# Side-chain swaps in a minibinder against a DUF7768 domain-containing protein

The target was a DUF7768 domain-containing protein from *Bacillus selenitireducens*.

Target sequence: MKINKFNQSGCYDPTPYEAFQNIDKEPAPLKGQVYIICQDVTEQEIYDIRAERFIRFALEKNKLPLLPRLNFRSFSESLDDQDELMLKRIRRSFMAQADEVWVFGKSISEEMMQDIRMARSKGKPIYHLTTTCEWLKGGVSHG

Starting binder: GLSPREREIQAQIEASRKTIAELQKALSAPENQKLLRALERYLDQIQAGKVHDKEEAMEFVIEILQRLQAEAAAQ

Predicted complex (target, then binder):
């Protein structure tokens, strides 16, 4: 499982240190659900590595990450109409559950903007990060 | 002619292709071979302009390749 070891070091991971400090205590409960918005990548193996980084970052912040694409596999380069319908249903369900939204990436694709618009229409707080899990100022280039 | 930034991205693509070829010889596990082929296809998409943010995409490719290089050196 070489990919899992590789991905486990993708973001700052305080888990070994914090786990050592928390040996005598119950783990902190998760603090809510976060809808993850990131650029879609056709190559599933590439998407999975990036998604694992964002998942681990969310879990380190005690959030339950919701990634619609992670639960959906396509056998083609593009989604057919049934695939797109199902993905849309998953996106709507996850957005309804989410307490907040995190957007990873400095540049926002049209697909990401569709999710951002859905989040805005439902009044979800939206926070922006880099793909290396560094917080960005809300929509302003940080230079 | 290409801008300096576009030339840098093109150079990164070419260097990454060479690194992939080396890693394909060094890493035999099927999971690694599948990932390396996916990286080749992703580089093709970056070069073809099918990727929204080429700089971010190349940074990610280079990061993955560096980690695979470390894996190859550790075995």
């Amino acid at each position: 499982m070489k990919i899992n070891k590789f991905n486990q070091s993708g973001c700052y991971d305080p888990t070994p240190y914090e786990a050592f400090q928390n040996i005598d205590k119950e783990p902190a409960p998760l603090k809510g659900q976060v809808y993850i918005i990131c650029q879609d990548v056709t190559e599933q193996e590439i998407y999975d590595i990036r998604a694992e980084r964002f998942i681990r970052f969310a879990l380190e912040k005690n959030k339950l990450p919701l990634l619609p694409r992670l639960n959906f596999r396509s056998f083609s380069e593009s989604l057919d109409d049934q695939d797109e319908l199902m993905l849309k249903r998953i996106r709507r369900s996850f957005m309804a559950q989410a307490d907040e939204v995190w957007v990873f990436g400095k540049s926002i694709s049209e697909e990401m903007m569709q999710d951002i618009r859905m989040a805005r229409s439902k009044g979800k707080p939206i926070y922006h990060l880099t793909t290396t899990c560094e917080w960005l100022k809300g929509g302003v280039s940080h230079g | 002619g290409l801008s300096p930034r576009e030339r840098e991205i093109q150079a990164q693509i070419e260097a990454s292709r060479k690194t992939i070829a080396e890693l394909q010889k060094a890493l035999s596990a099927p999971e690694n071979q599948k990932l390396l082929r996916a990286l080749e296809r992703y580089l093709d998409q970056i070069q073809a302009g099918k990727v929204h943010d080429k700089e971010e995409a190349m940074e990610f490719v280079i990061e993955i390749l560096q980690r695979l290089q470390a894996e190859a050196a550790a075995q």

All structures and binding effects described here were predicted by computation, and none was measured.

## Round 1: p.Asn32Asp/p.Tyr42Leu

In the starting binder, Asn32 had no stable target contact, while Tyr42 of helix 2 lay against target Val41 and Ile46. Much weaker binding was computed for the pair, so the start remained the parent, meaning the best design so far. Leu42 reached only Ile46, Asp32 made no lasting contact, and binder Glu56 lost its hydrogen bond to target Thr131. Losing the broad aromatic ring plausibly hurt, although neither swap was tested alone.

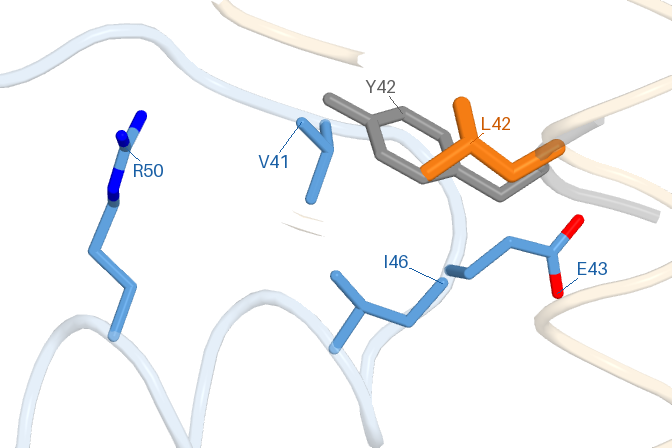
Close-up of p.Tyr42Leu, with the old side chain gray, the new one orange, and target Val41, Glu43, Ile46 and Arg50 blue. These views use one predicted model apiece and draw its polar contacts as dashes; the discussion ignores those that don't recur across predictions.

## Round 2: p.His52Leu

Binder loop residue His52 rested against target Ser107, Ile108 and Ser109, hydrogen-bonding to the Ile108 backbone. The leucine variant was predicted to be a better binder and became the parent. Leu52 gave up the hydrogen bond but kept those neighbours and added target Gln39, suggesting that nonpolar packing mattered more here.

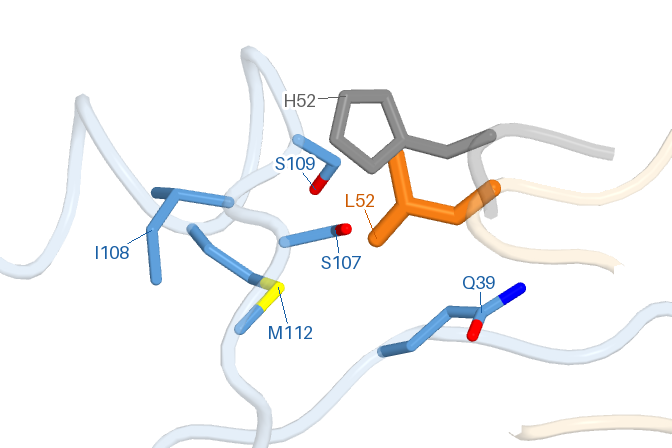
The p.His52Leu swap beside target Gln39, Ser107, Ile108 and Ser109.

## Round 3: p.Leu52His/p.Glu63Gln

Binder Leu52 contacted target Gln39 and Ser107 to Ser109, while Glu63 of helix 3 formed a salt bridge with target Arg53. With both swaps adopted, the target was expected to be held far more weakly, and the parent stood. His52 regained its backbone hydrogen bond, and Gln63 hydrogen-bonded to Arg53. Undoing round 2 probably contributed, but the glutamine's share was unresolved.

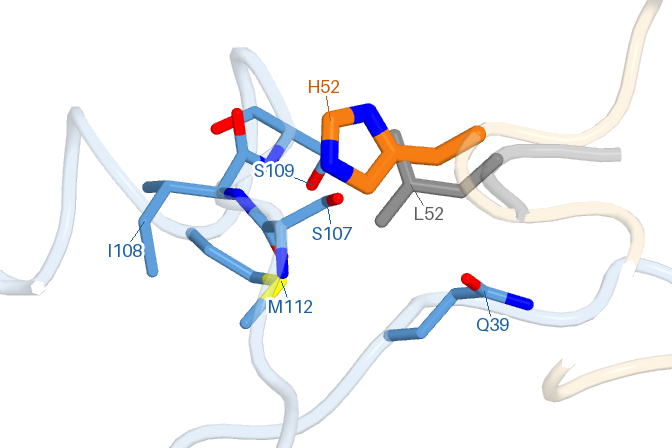
The p.Leu52His swap beside target Gln39, Ser107, Ile108 and Ser109.

## Round 4: p.Leu52Ile/p.Glu56Ala

These swaps replaced binder Leu52, beside target Gln39 and Ser107 to Ser109, and Glu56 of helix 3, which touched and hydrogen-bonded to target Thr131. Computed binding was far weaker, and the pair was discarded. The binder could not be placed reliably, leaving no contacts to interpret. Alanine removed a carboxylate and isoleucine changed the branching, but this round could not separate their effects.

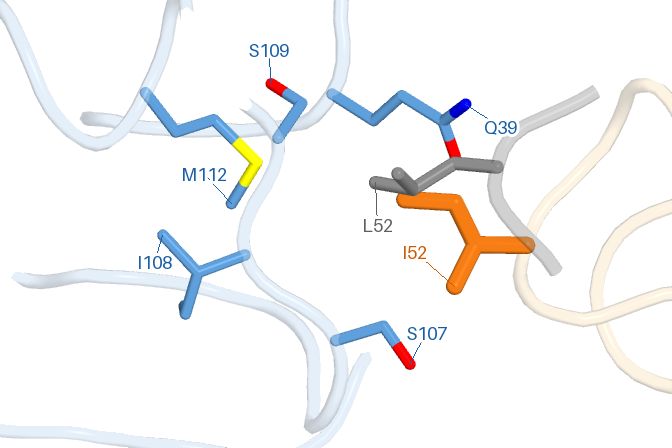
The p.Leu52Ile swap with target Gln39, Ser107, Ile108 and Ser109.

## Round 5: p.Asp53Phe/p.Glu56Asp

Binder loop residue Asp53 hydrogen-bonded to target Ser107, and Glu56 to target Thr131. This variant was modelled as a far worse binder than the parent and was dropped. Its position on the target was again uncertain. Phenylalanine could not supply the side-chain hydrogen bond, and aspartate kept the charge with less reach, so either might have been responsible.

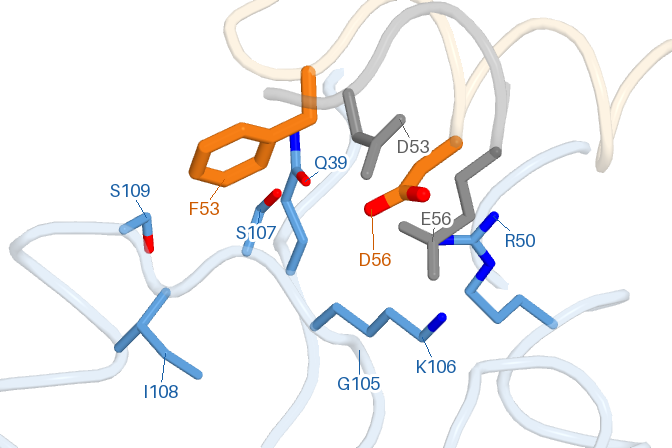
The p.Asp53Phe/p.Glu56Asp swaps with target Arg50, Gly105, Lys106 and Ser107.

## Round 6: p.Ala48Ser/p.Phe60Leu

Binder Ala48 in helix 2 had no persistent target contact, whereas Phe60 in helix 3 covered target Ile46, Ile49 and Arg50. Adopting both swaps was predicted to tighten the hold on the target, and this design became the parent.

Ser48 stayed uninvolved, and Leu60 retained Ile46 and Arg50. Binder Glu59 gained a salt bridge to target Arg53 and contact with Thr132, while Glu56 gained a backbone hydrogen bond with target Arg50. The smaller leucine may have let helix 3 settle better, though it was not isolated from Ser48.

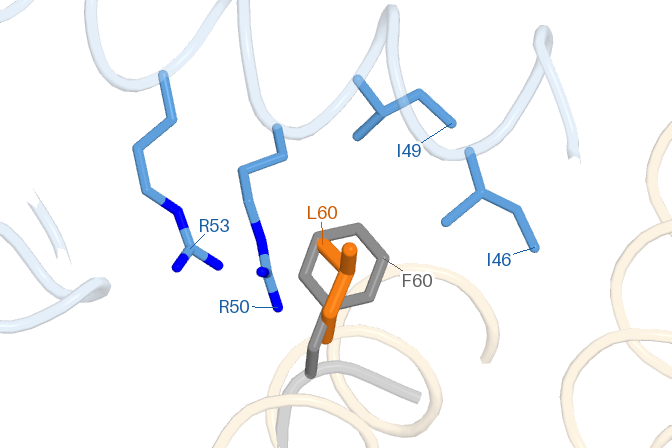
The p.Phe60Leu swap among target Ile46, Ile49, Arg50 and Arg53.

## Round 7: p.Arg41Lys/p.Glu56Tyr

Binder Arg41 in helix 2 formed a salt bridge with target Glu43. Binder Glu56 lay against target Gly105 and Thr131, with backbone hydrogen bonds involving Arg50 and Lys106. Far weaker binding was computed, so the parent was kept. Lys41 only grazed Glu43, and Tyr56 engaged Arg50 and Thr131 but missed Gly105 and Lys106. Either the lost salt bridge or the bulky, neutral ring could have been costly.

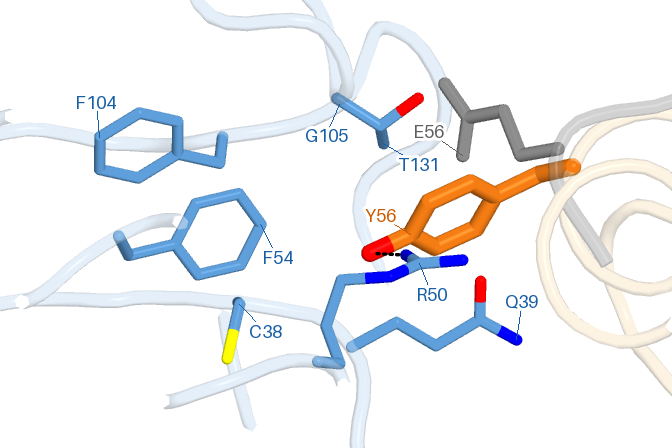
The p.Glu56Tyr swap near target Arg50, Gly105 and Thr131.

## Round 8: p.Leu52Asn

Binder Leu52 spanned target Gln39, Ser107, Ile108 and Ser109. The asparagine variant was a worse predicted binder than the parent and was set aside. Asn52 retained only Gln39 and Ser109, and binder Glu59 lost target Arg53 and Thr132. As with histidine, a polar group seemed less suited to this site than leucine's hydrocarbon.

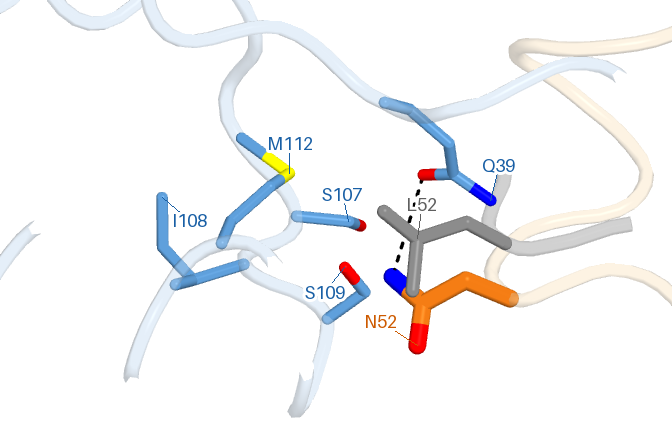
The p.Leu52Asn swap beside target Gln39, Ser107, Ile108 and Ser109.

## Round 9: p.Leu52Ala/p.Glu56Ser

Binder Leu52 met target Gln39 and Ser107 to Ser109, while Glu56 reached target Arg50, Gly105, Lys106 and Thr131. Were both swaps adopted, the modelled hold would be far weaker, so neither was kept. Ala52 and Ser56 made no stable contacts, and binder Asp53 and Glu59 lost their partners too. Shortening both side chains apparently released this end of the interface.

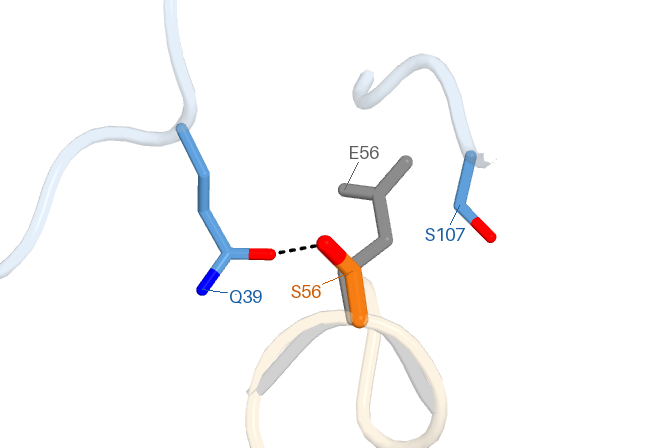
The p.Glu56Ser swap with target Gln39 and Ser107, the old binder superimposed on the new pose.

## Round 10: p.Glu63Ser

Binder Glu63 was salt-bridged to target Arg53. Tighter binding was computed for the serine variant, which became the parent. Ser63 hydrogen-bonded to Arg53, while binder Glu56 lost its backbone hydrogen bond with target Arg50. These contacts did not explain the gain, though with binder Glu59 already paired to Arg53, another carboxylate may have been unnecessary.

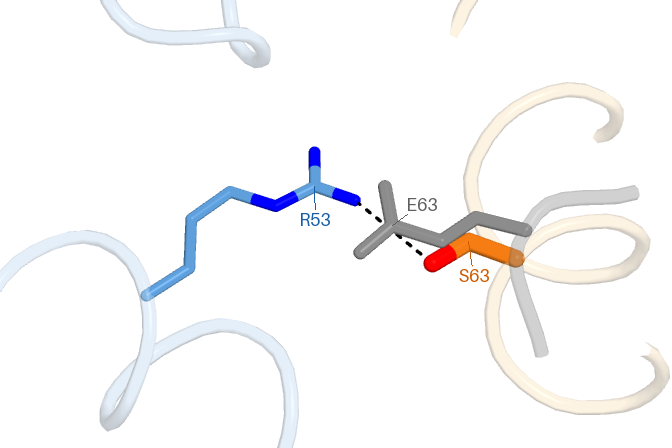
The p.Glu63Ser swap beside target Arg53.

## Round 11: p.Glu56Gln

Binder Glu56 touched target Gly105 and Thr131 and hydrogen-bonded to the Lys106 backbone. The glutamine variant was predicted to be a far worse binder, and the parent remained. The binder shifted, Gln56 found no steady partner, and Leu52 lost target Ile108. Since glutamine nearly matches glutamate in size, this single swap pointed to the carboxylate itself. Together with the aspartate in round 5, it hinted that both charge and reach mattered.

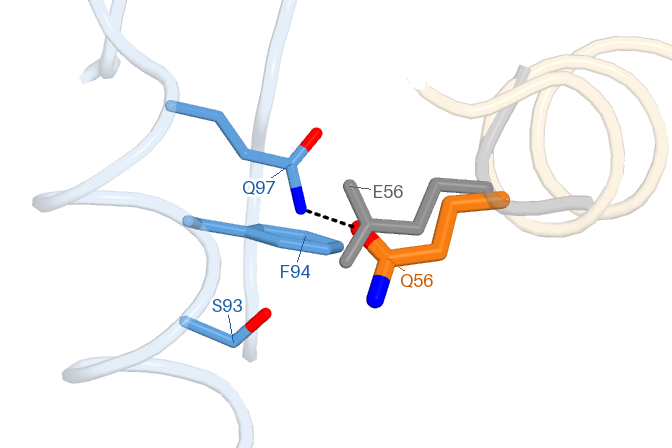
The p.Glu56Gln swap with target Ser93, Phe94 and Gln97, the old binder superimposed on the new pose.

## Round 12: p.Ser63Tyr

Binder Ser63 hydrogen-bonded to target Arg53. With tyrosine adopted, the target was expected to be held about equally tightly, so serine was retained. Tyr63 leaned against target Ile49 and Arg53, and binder Arg67 gained a salt bridge with target Glu52. These contacts perhaps offset the lost hydrogen bond at a position with room for very different sizes.

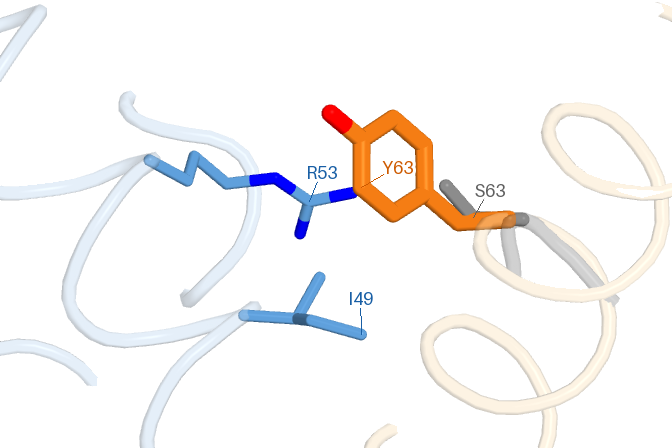
The p.Ser63Tyr swap beside target Ile49 and Arg53.

## Round 13: p.Leu60Ile

Binder Leu60 sat against target Ile46 and Arg50. Essentially unaltered binding was computed for isoleucine, and leucine stayed. Ile60 kept the same partners, with minor contact changes elsewhere. The site appeared to accept a medium-sized aliphatic side chain with either branching pattern.

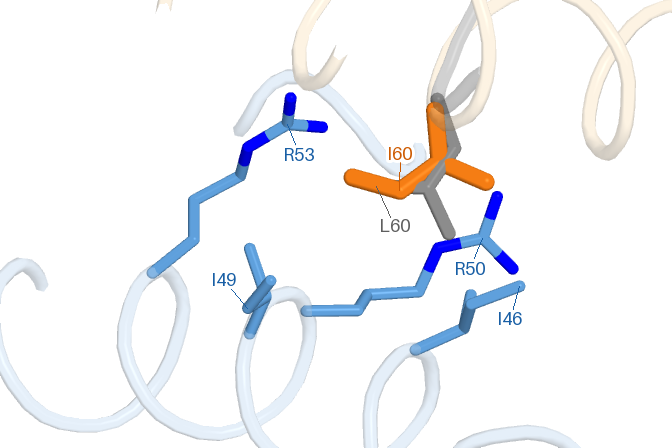
The p.Leu60Ile swap among target Ile46, Ile49, Arg50 and Arg53.

## Round 14: p.Leu52Ile

Binder Leu52 again lay against target Gln39 and Ser107 to Ser109. The isoleucine variant was modelled as about as good a binder as the parent, which was retained. Ile52 preserved these contacts, although binder Ser63 lost its hydrogen bond to target Arg53. This tolerance suggested that p.Glu56Ala had caused the setback in round 4, albeit on an earlier parent.

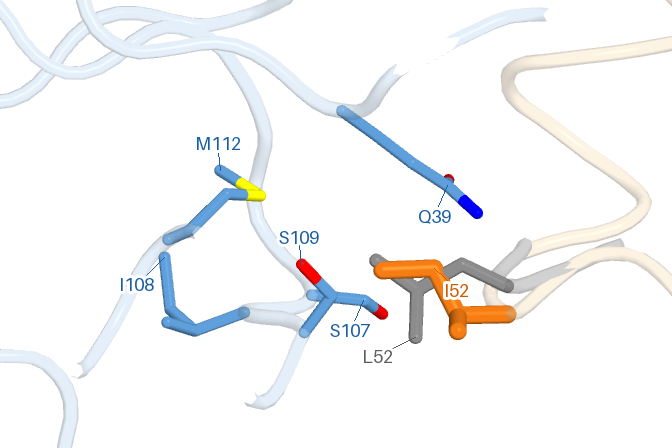
The p.Leu52Ile swap against target Gln39, Ser107, Ile108 and Ser109.

## Round 15: p.Glu59Tyr

Binder Glu59 in helix 3 formed a salt bridge with target Arg53 and touched Thr132. Adopting tyrosine was predicted to loosen the hold greatly, and the swap was discarded. Tyr59 kept only Thr132, and binder Glu56 lost target Gly105. With serine at binder position 63, Glu59 had supplied the only salt bridge to Arg53, which probably made its charge valuable.

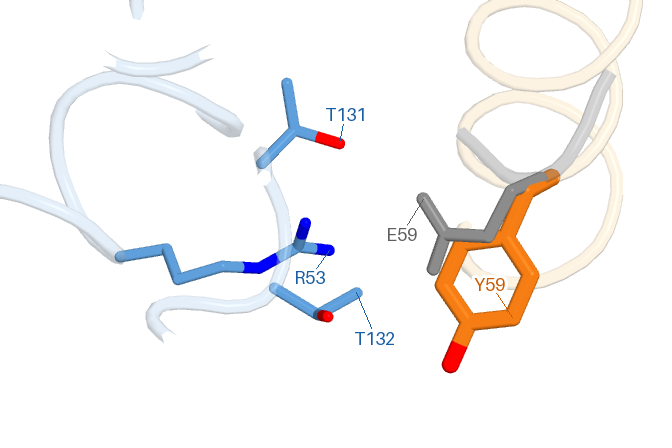
The p.Glu59Tyr swap near target Arg53, Thr131 and Thr132.

## Round 16: p.Ile20Val

Binder Ile20 in helix 1 made no sustained contact with the target. Computed binding was about the same with valine, and the parent was kept. Val20 likewise stayed clear of the target, so removing a methylene group presumably left the interface undisturbed.

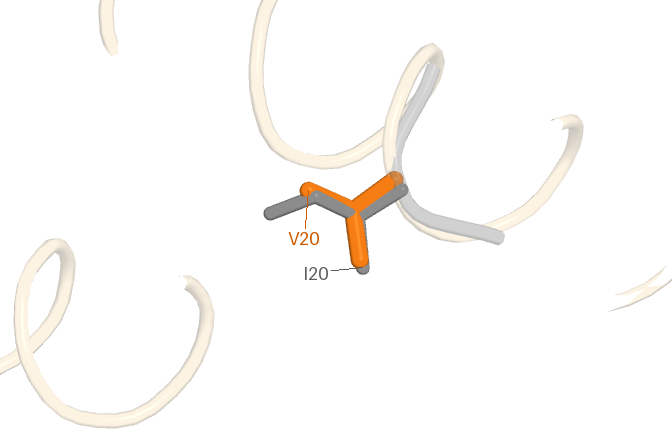
The p.Ile20Val swap, with no target residue near enough to be drawn.

## The resulting design and the target's preferences

The best design was the one from round 10, carrying p.Ala48Ser/p.His52Leu/p.Phe60Leu/p.Glu63Ser. It was predicted to bind far better than the start, through a confidently modelled interface.

Final binder: GLSPREREIQAQIEASRKTIAELQKALSAPENQKLLRALERYLDQIQSGKVLDKEEAMELVISILQRLQAEAAAQ

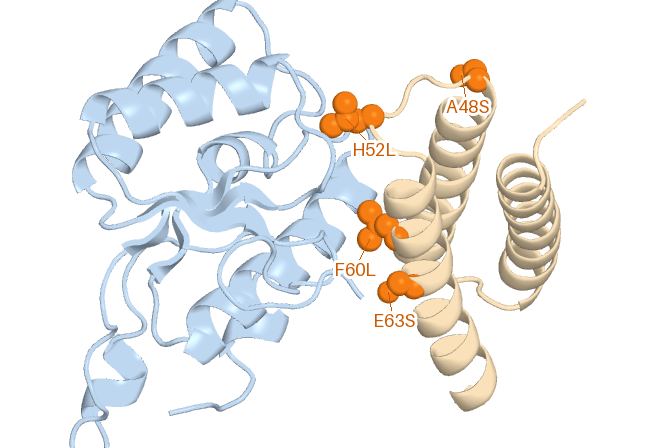
The whole final complex, with the target pale blue, the binder pale orange, and side chains differing from the start as orange spheres.

The predictions favored a nonpolar centre over target Ile46 and Ile49, formed by binder Leu35, Ala38, Leu39, Tyr42, Leu60 and Ile64. Leucine and isoleucine served equally at position 60, where the move away from phenylalanine was tested only alongside Ser48. Along helix 2, binder Lys34 paired with target Glu45, Arg41 with Glu43, and Gln45 with Thr42 and Glu43. Replacing binder Tyr42 or Arg41 was disfavored, though only in combination with other swaps.

At the target's Ser107 to Ser109 loop, the predictions favored leucine or isoleucine at binder position 52 over histidine or asparagine, with binder Asp53 hydrogen-bonding alongside. They also favored glutamate at binder position 56, toward the target's Lys106 backbone, and at 59, opposite target Arg53. Position 63 needed no charge once Glu59 was engaged, and accepted serine or tyrosine. The changes most clearly to avoid were removing the Glu59 carboxylate and replacing Glu56, since every variant lacking the latter had far weaker predicted binding.